User: The target is a gamma carbonic anhydrase family protein from the Asgard group, and the design is a 65-residue minibinder.

Target sequence: MPLIELKGKKPKIHETAYVSELATLIGDVEIGANSSIWPGCIIRGDFARVEIGEFSHIQDSVLIHAHMANTPTNIGNYVTIESCCAIYGCLISDYTIVGTGSILFDGVTIGETVLVAPNTLVTSGQVVGARVFIQGAPAATLRKLSMEEIEQNRDRAERYSEVFEKLGRWLPREKK

Starting binder: GESFYEVMIQTQRVKKSRDIADIRALIPKLERLAAEVENEAARELYELNVEDLKELLPEVIRENQ

Computed backbone of the complex, before any changes:
């Protein structure tokens, strides 16, 4: 598991977090409790800090990298970033699910409990409210989530943590 | 001034730190910003965070005695 120090800053990983041997974390990166970073992820805290909260899951081949200074990435709790997403210096709030292959540009803010459809492009500085479904390139709010969808988002995040705990017992972990 | 993005980052950090003085100072700031902003989604997020901080404050006060 390559944890790469840069400019005196080394990734800080909570002891209960899983980070794949095939992920690369560089510089000022913090991973909270019970979160997971899956194979092929590249998370770069070289130009601005990256903070990932608790029970959040960064699936395969996700890129998190702000290429401009002073554009930190803040990912909340119970967030799922699905495979092949690119995240460039944005705030993603709790219980949000970012669908496969989506691109979130610098300065984007995503509210709580948002469902981002696969292959969505959220342009620089866009503000997305809470509890909505967004899609498209450029992204637009299609509708508010139903109560059933809100419950499903919450259940999915919790269920994913259960699956990770089971798989985490069988996957190699490195603490040093 | 501060961008919406910068204020939201500040808000998340205050929620994590759970500092009573910071929470107390942030609530009226967010209320003022909510009243001023034209963007509907931004106003909604300011208002939701005010609600969150108002719920958090008594919890943090109890934890400190």
């Amino acid at each position: 598991m390559p944890l790469i120090e840069l400019k005196g800053k080394k990734p800080k990983i909570h002891e209960t977090a899983y980070v794949s041997e095939l992920a690369t974390l560089i510089g000022d990166v913090e991973i909270g409790a019970n979160s997971s970073i899956w194979p092929g992820c590249i998370i770069r805290g070289d130009f601005a800090r990256v903070e990932i909260g608790e029970f959040s899951h960064i699936q395969d081949s996700v890129l998190i990298h702000a290429h401009m200074a002073n554009t930190p990435t803040n990912i909340g709790n119970y967030v799922t970033i699905e495979s092949c997403c690119a995240i460039y210096g944005c705030l993603i709030s709790d219980y949000t699910i970012v669908g496969t292959g989506s691109i979130l540009f610098d300065g984007v803010t995503i509210g709580e409990t948002v469902l981002v459809a696969p292959n969505t492009l959220v342009t620089s500085g866009q503000v997305v409210g809470a509890r909505v479904f967004i899609q498209g390139a450029p992204a637009a709010t299609l509708r508010k989530l139903s109560m059933e969808e809100i419950e499903q988002n919450r259940d999915r995040a919790e269920r994913y943590s259960e699956v990770f705990e089971k798989l985490g017992r069988w996957l190699p972990r490195e603490k040093k | 001034g501060e961008s919406f993005y910068e204020v939201m980052i500040q808000t998340q950090r205050v929620k994590k730190s759970r500092d009573i003085a910071d929470i107390r100072a942030l609530i009226p700031k967010l209320e003022r910003l909510a009243a001023e902003v034209e963007n509907e989604a931004a106003r909604e997020l300011y208002e939701l965070n005010v609600e969150d901080l108002k719920e958090l404050l008594p919890e943090v006060i109890r934890e400190n005695q």

What is the site like?

Reply: It spans target strands and loops, mixing nonpolar residues such as Pro72, Leu91 and Val127 with charged ones such as Glu30, Glu112, Arg131 and Lys144. All structures and outcomes here are computational estimates, and none has been measured. Each trial mutates the parent, meaning the best binder so far.

User: Does M8F gain or lose affinity compared with the starting binder?

Reply: It is predicted to lose affinity. The mutation puts an aromatic ring in place of a flexible methionine in helix 1. Neither version docks convincingly, so contacts cannot explain the loss. The starting binder remains the parent.

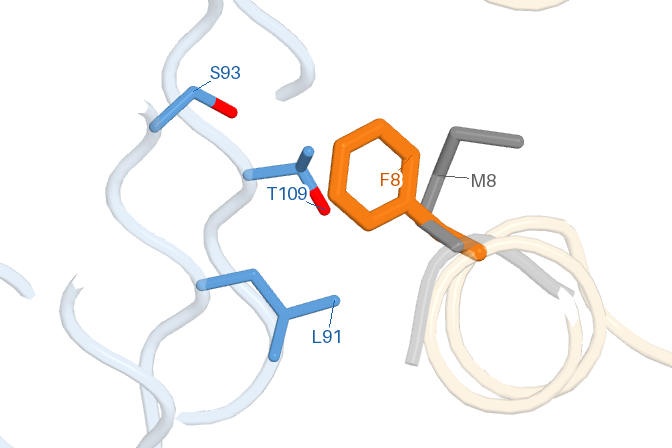
M8F near target Leu91, Ser93 and Thr109, with the old side chain gray, the new one orange and target residues blue. Dashes in these pictures mark polar contacts in a single prediction; the text goes by what most predictions agree on, which may be fewer bonds.

User: Does M8V/I9L disrupt association with the target?

Reply: Yes, predicted association is weaker. Both helix 1 positions stay hydrophobic while changing shape, but the placement remains too uncertain to say why that hurts. Neither mutation is kept.

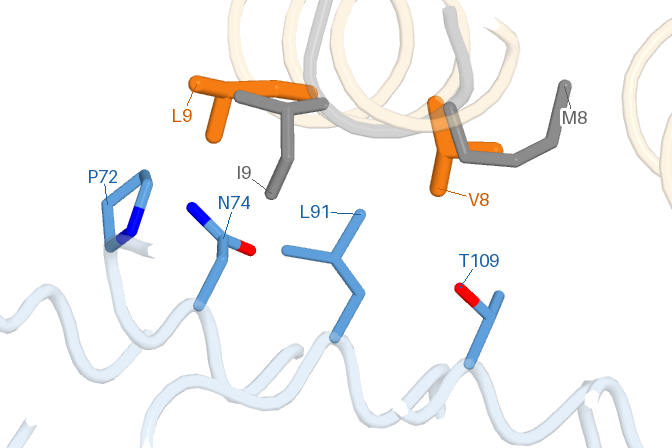
M8V/I9L with target Pro72, Asn74, Leu91 and Thr109.

User: What verdict would you give E59R?

Reply: Very favourable; predicted binding rises sharply. This charge reversal in helix 3 yields a credible docked arrangement, yet Arg59 makes no consistent contact with the target. The effect may be indirect, perhaps through overall charge or the binder's own fold. This becomes the parent.

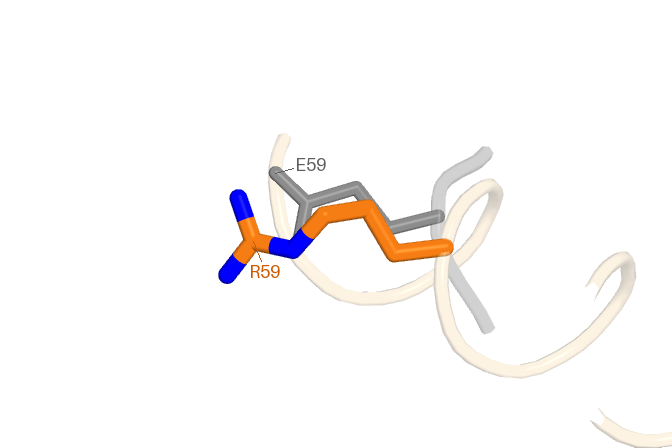
E59R, with no target residue close enough to draw.

User: True or false: Y5F/L48D changes binding very little.

Reply: False; predicted binding improves. In helix 1, Tyr5 packs against target Thr71, Cys90, Leu91 and Gly107 and hydrogen-bonds to nearby backbone. Phe5 gives up those bonds but extends the packing to Pro72 and Val108.

In helix 3, Leu48 only grazes the target, whereas Asp48 forms a salt bridge with target Arg131. Binder Glu44 loses its bridge to Lys144. Either mutation could account for the gain, and both carry forward.

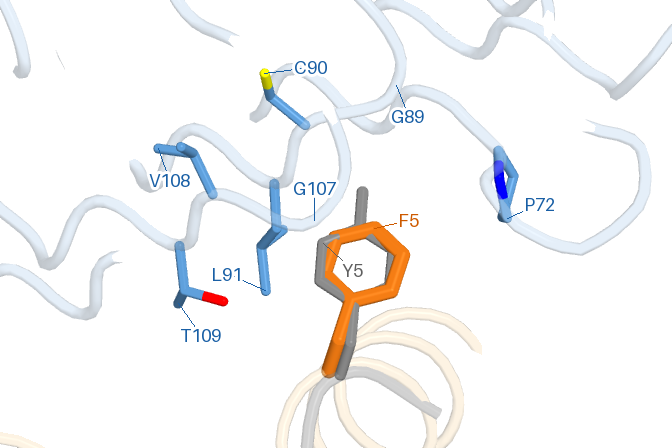
Y5F among target Pro72, Cys90, Leu91, Gly107 and Val108.

User: Is D48L/D52R likely to strengthen binding?

Reply: Yes, the predictions say so. Binder Asp52 sits unfavourably near target Glu112, and Arg52 turns that repulsion into a salt bridge, though it lies near the positive Arg131. The restored Leu48 trades the Arg131 bridge for packing on Glu112.

Binder Glu44 also regains Lys144, while binder Arg13 packs on target Glu51 and binder Lys16 loses its bridge there. Better charge matching plausibly helps, though neither mutation is isolated. The parent now carries Y5F/D52R/E59R.

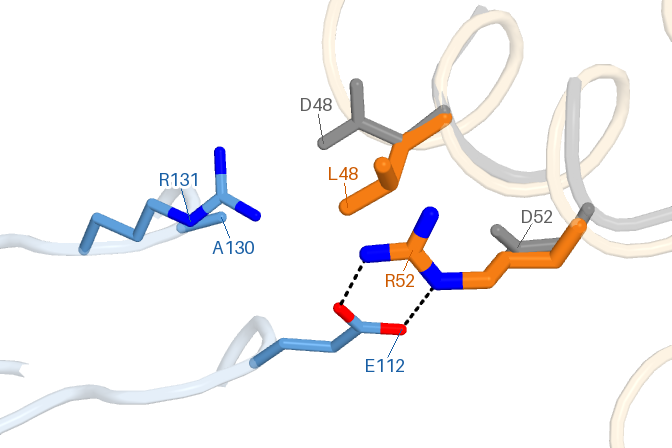
D48L/D52R beside target Glu112, Ala130 and Arg131.

User: Would K16G/E44K tighten or loosen the grip?

Reply: Loosen it greatly, in the model. Binder Lys16 and Glu44 lose their salt bridges to target Glu30 and Lys144, and the binder shifts. Gly16 makes a backbone hydrogen bond to target Asn119, while Lys44 lands near another positive charge, target Lys166. Binder Ala41 and Leu45 lose packing too. The bridges may help position the helices, and the parent stays.

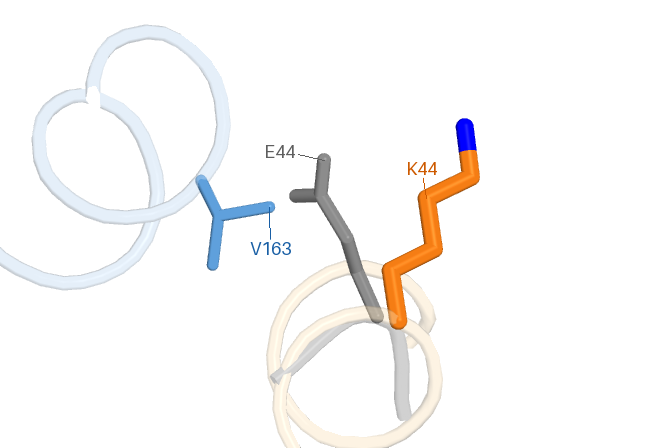
E44K near target Val163, with the old binder laid onto the new pose.

User: Does E44L/L48K gain or lose affinity?

Reply: It loses a great deal of predicted affinity. Leu44 cannot replace the bridge to target Lys144 and finds no stable partner. Lys48 exchanges packing on target Glu112 for a likely repulsion from Arg131. Binder Ala41 and Leu45 again lose their packing, and the pair is dropped.

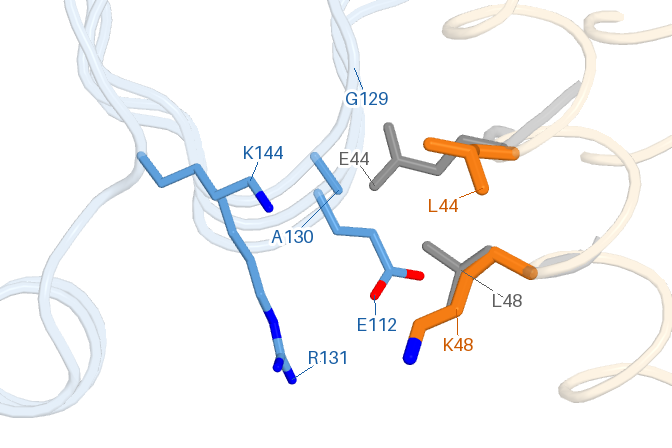
L48K/E44L with target Glu112, Arg131 and Lys144.

User: Does F5T/A42V disrupt association?

Reply: Yes, severely, by prediction. The broad packing of Phe5 dwindles to Thr5 brushing target Leu91. In helix 3, Val42 packs on target Val127, which Ala42 hardly reaches, but that apparently cannot make up for the missing ring. Neither is retained.

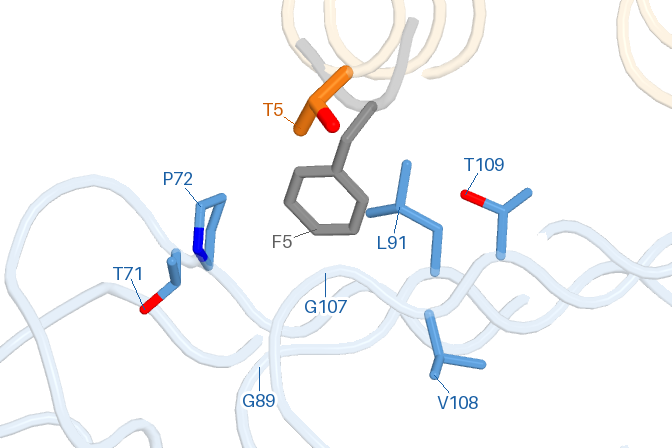
F5T among target Thr71, Pro72, Leu91 and Gly107.

User: What is your verdict on F4P/K15H?

Reply: Very unfavourable; computed binding falls steeply. Phe4 rests on target Thr109 and Val127, whereas Pro4 loses both and may distort helix 1. His15 loses only the faint contact of Lys15 with target Glu112, which makes proline the likelier cause, although the Glu44 bridge also disappears. The parent is unchanged.

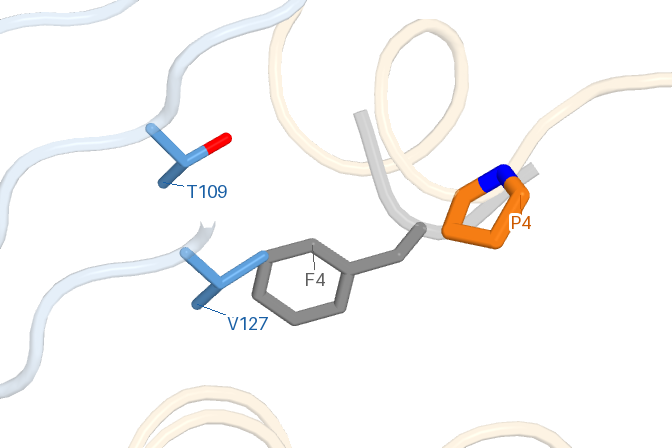
F4P beside target Thr109 and Val127.

User: True or false: F5V makes little difference.

Reply: False; predicted binding deteriorates greatly. Val5 still touches target Cys90, Leu91 and Gly107 but no longer reaches Thr71, Pro72 or Val108, and binder Glu44 and Leu45 lose contacts as well. As a single mutation, it suggests that hydrophobicity is not enough here without the ring's size and shape. Phe5 stays.

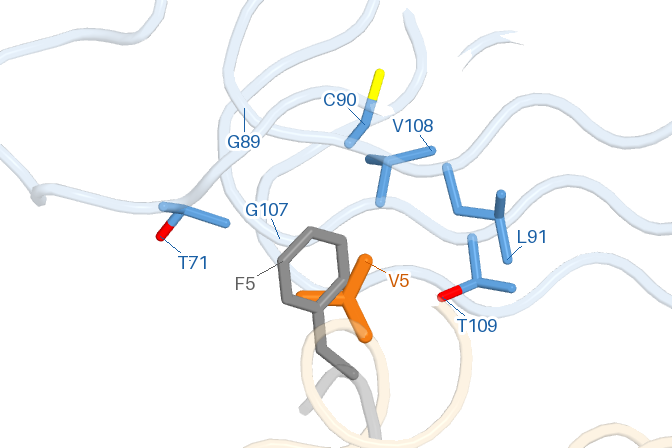
F5V with target Thr71, Cys90, Leu91, Gly107 and Val108.

User: Is K16S/L48N likely to strengthen binding?

Reply: No, it is expected to weaken it considerably. The binder shifts, and Ser16 merely grazes target Asn77 in place of the Glu30 salt bridge. Asn48 swaps packing on target Glu112 for a hydrogen bond to Arg131, seemingly too little compensation. Both are discarded.

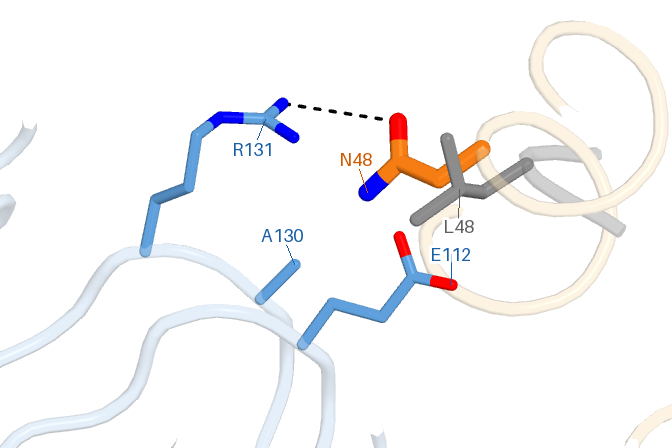
L48N near target Glu112, Ala130 and Arg131.

User: Would L45F/L48F tighten or loosen the grip?

Reply: The model has it loosening markedly. Leu45 lies against target Gly111 and Gly129, while Phe45 spreads over Thr109, Ile110, Gly111 and Val127. Phe48 still packs on target Glu112. Binder Ala41 loses Val127 and Glu44 loses Lys144, so the added bulk may unseat helix 3. The leucines remain.

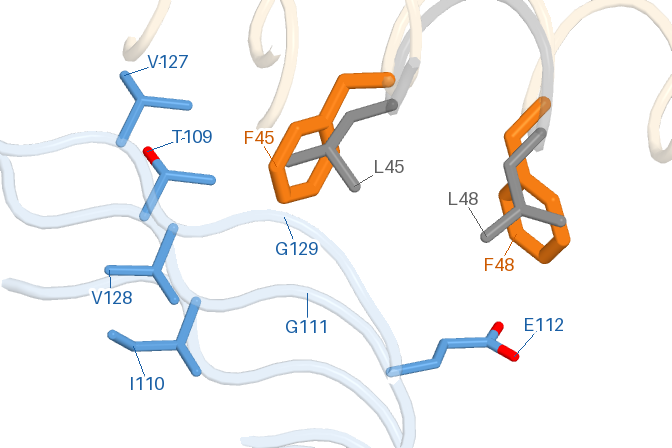
L45F/L48F against target Thr109, Gly111, Glu112, Val127 and Gly129.

User: Does F4Y/F5Y gain or lose affinity?

Reply: It loses heavily in predicted affinity. Tyr4 keeps the packing on target Thr109 and Val127. Tyr5 hydrogen-bonds to the backbone of target Pro72 and gains Gly89, but loses Leu91 and Val108. Binder Gln12 and Arg13 also lose packing. Burying hydroxyls may be costly here, though the two effects cannot be separated. Neither carries forward.

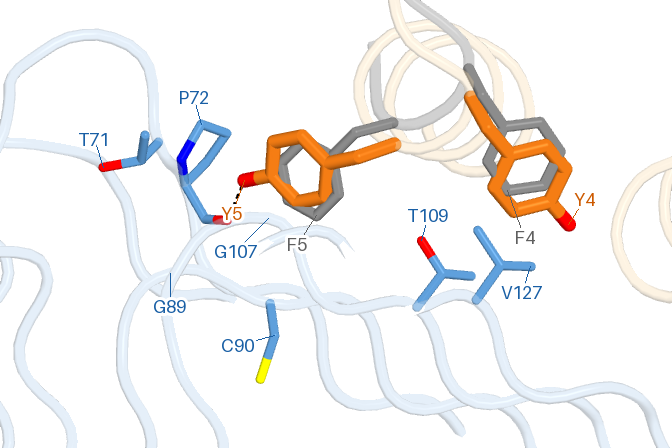
F5Y/F4Y with target Pro72, Gly89, Thr109 and Val127.

User: Does L48F on its own disrupt association?

Reply: Yes, predicted association weakens. Phe48 packs on target Glu112 as leucine does, and binder Lys15 gains a bridge to that glutamate, but binder Glu44 and Leu45 lose their hold on Lys144 and Gly111. The ring seems to disturb its neighbours. The loss is smaller than with L45F/L48F, suggesting Phe45 adds its own cost. Leu48 stays.

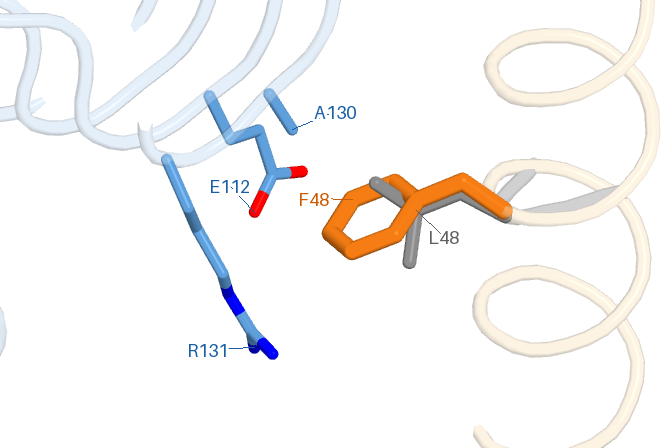
L48F beside target Glu112, Ala130 and Arg131.

User: How would you judge F5L/R52E?

Reply: Strongly unfavourable; modelled binding drops far. Like valine, Leu5 reaches only target Cys90, Leu91 and Gly107. Glu52 replaces the salt bridge to target Glu112 with two neighbouring negative charges. Both plausibly contribute, and neither is kept.

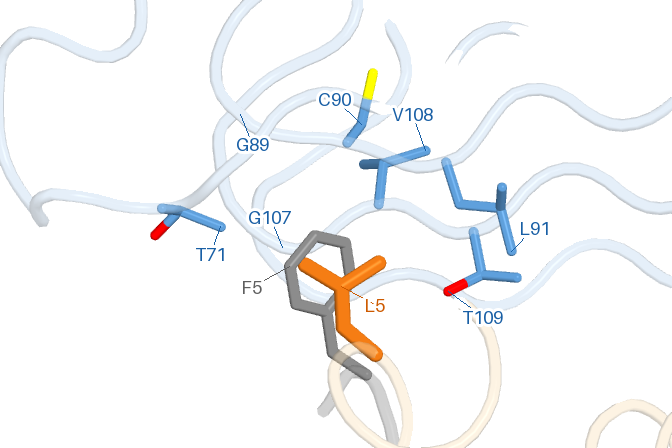
F5L among target Thr71, Cys90, Leu91, Gly107 and Val108.

User: True or false: L45K/R52K changes binding very little.

Reply: False; predicted binding is much worse, and the binder no longer docks reliably. Lys45 puts a charge where leucine packs on target Gly111 and Gly129, while Lys52 preserves the charge that pairs with Glu112. Chemistry points to Lys45, but no dependable contacts confirm that. The parent stands.

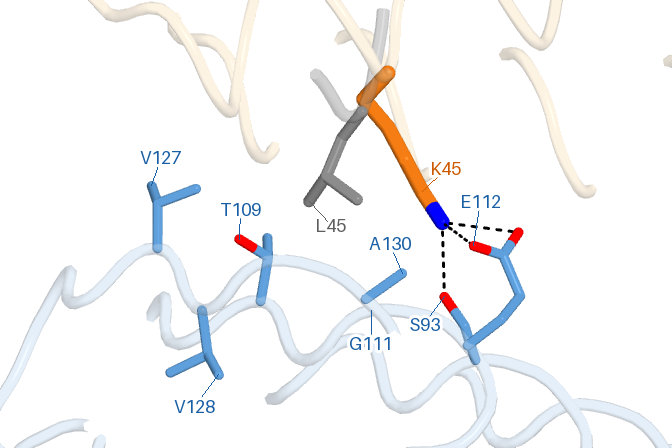
L45K near target Thr109, Gly111, Glu112 and Val127.

User: Which design is best overall, and what does this target want?

Reply: The best is Y5F/D52R/E59R, with a confidently modelled interface and far better predicted binding than the start.

Final binder: GESFFEVMIQTQRVKKSRDIADIRALIPKLERLAAEVENEAARELYELNVERLKELLPRVIRENQ

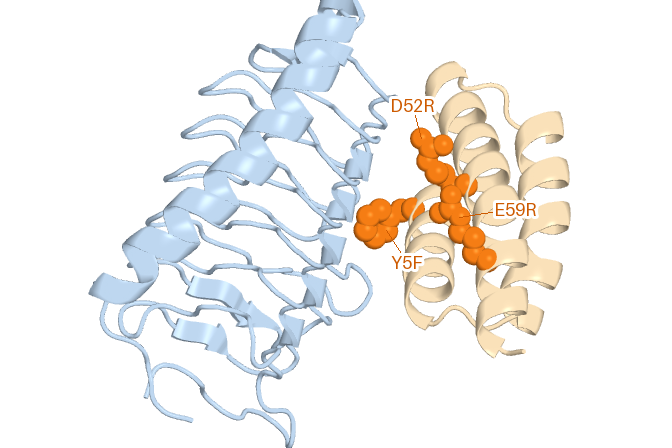
The final complex, with the target pale blue, the binder pale orange and side chains that differ from the start as orange spheres.

In helix 1, the predictions favor phenylalanine at position 5, spanning the target patch around Pro72, Leu91 and Val108, and at position 4, over Thr109 and Val127. Binder Ile9 and Gln12 add packing on Leu91. In helix 3, they favor leucines at 45 and 48, against target Gly111, Gly129 and Glu112, with binder Ala41 resting on Val127.

Around this packing, they favor matched charges: binder Arg13 with target Glu51, Lys16 with Glu30, Glu44 with Lys144, and Arg52 with Glu112. Arg59 is favored despite lacking a steady contact.

They argue against smaller side chains at 5, proline at 4, tyrosines at both 4 and 5, aromatic bulk or lysine at 45 and 48, an acid at 52, and removing the salt bridges at 16 and 44. Most of that evidence comes from paired mutations, so the preferences at 5, 48 and 59, each tested alone, are the best supported.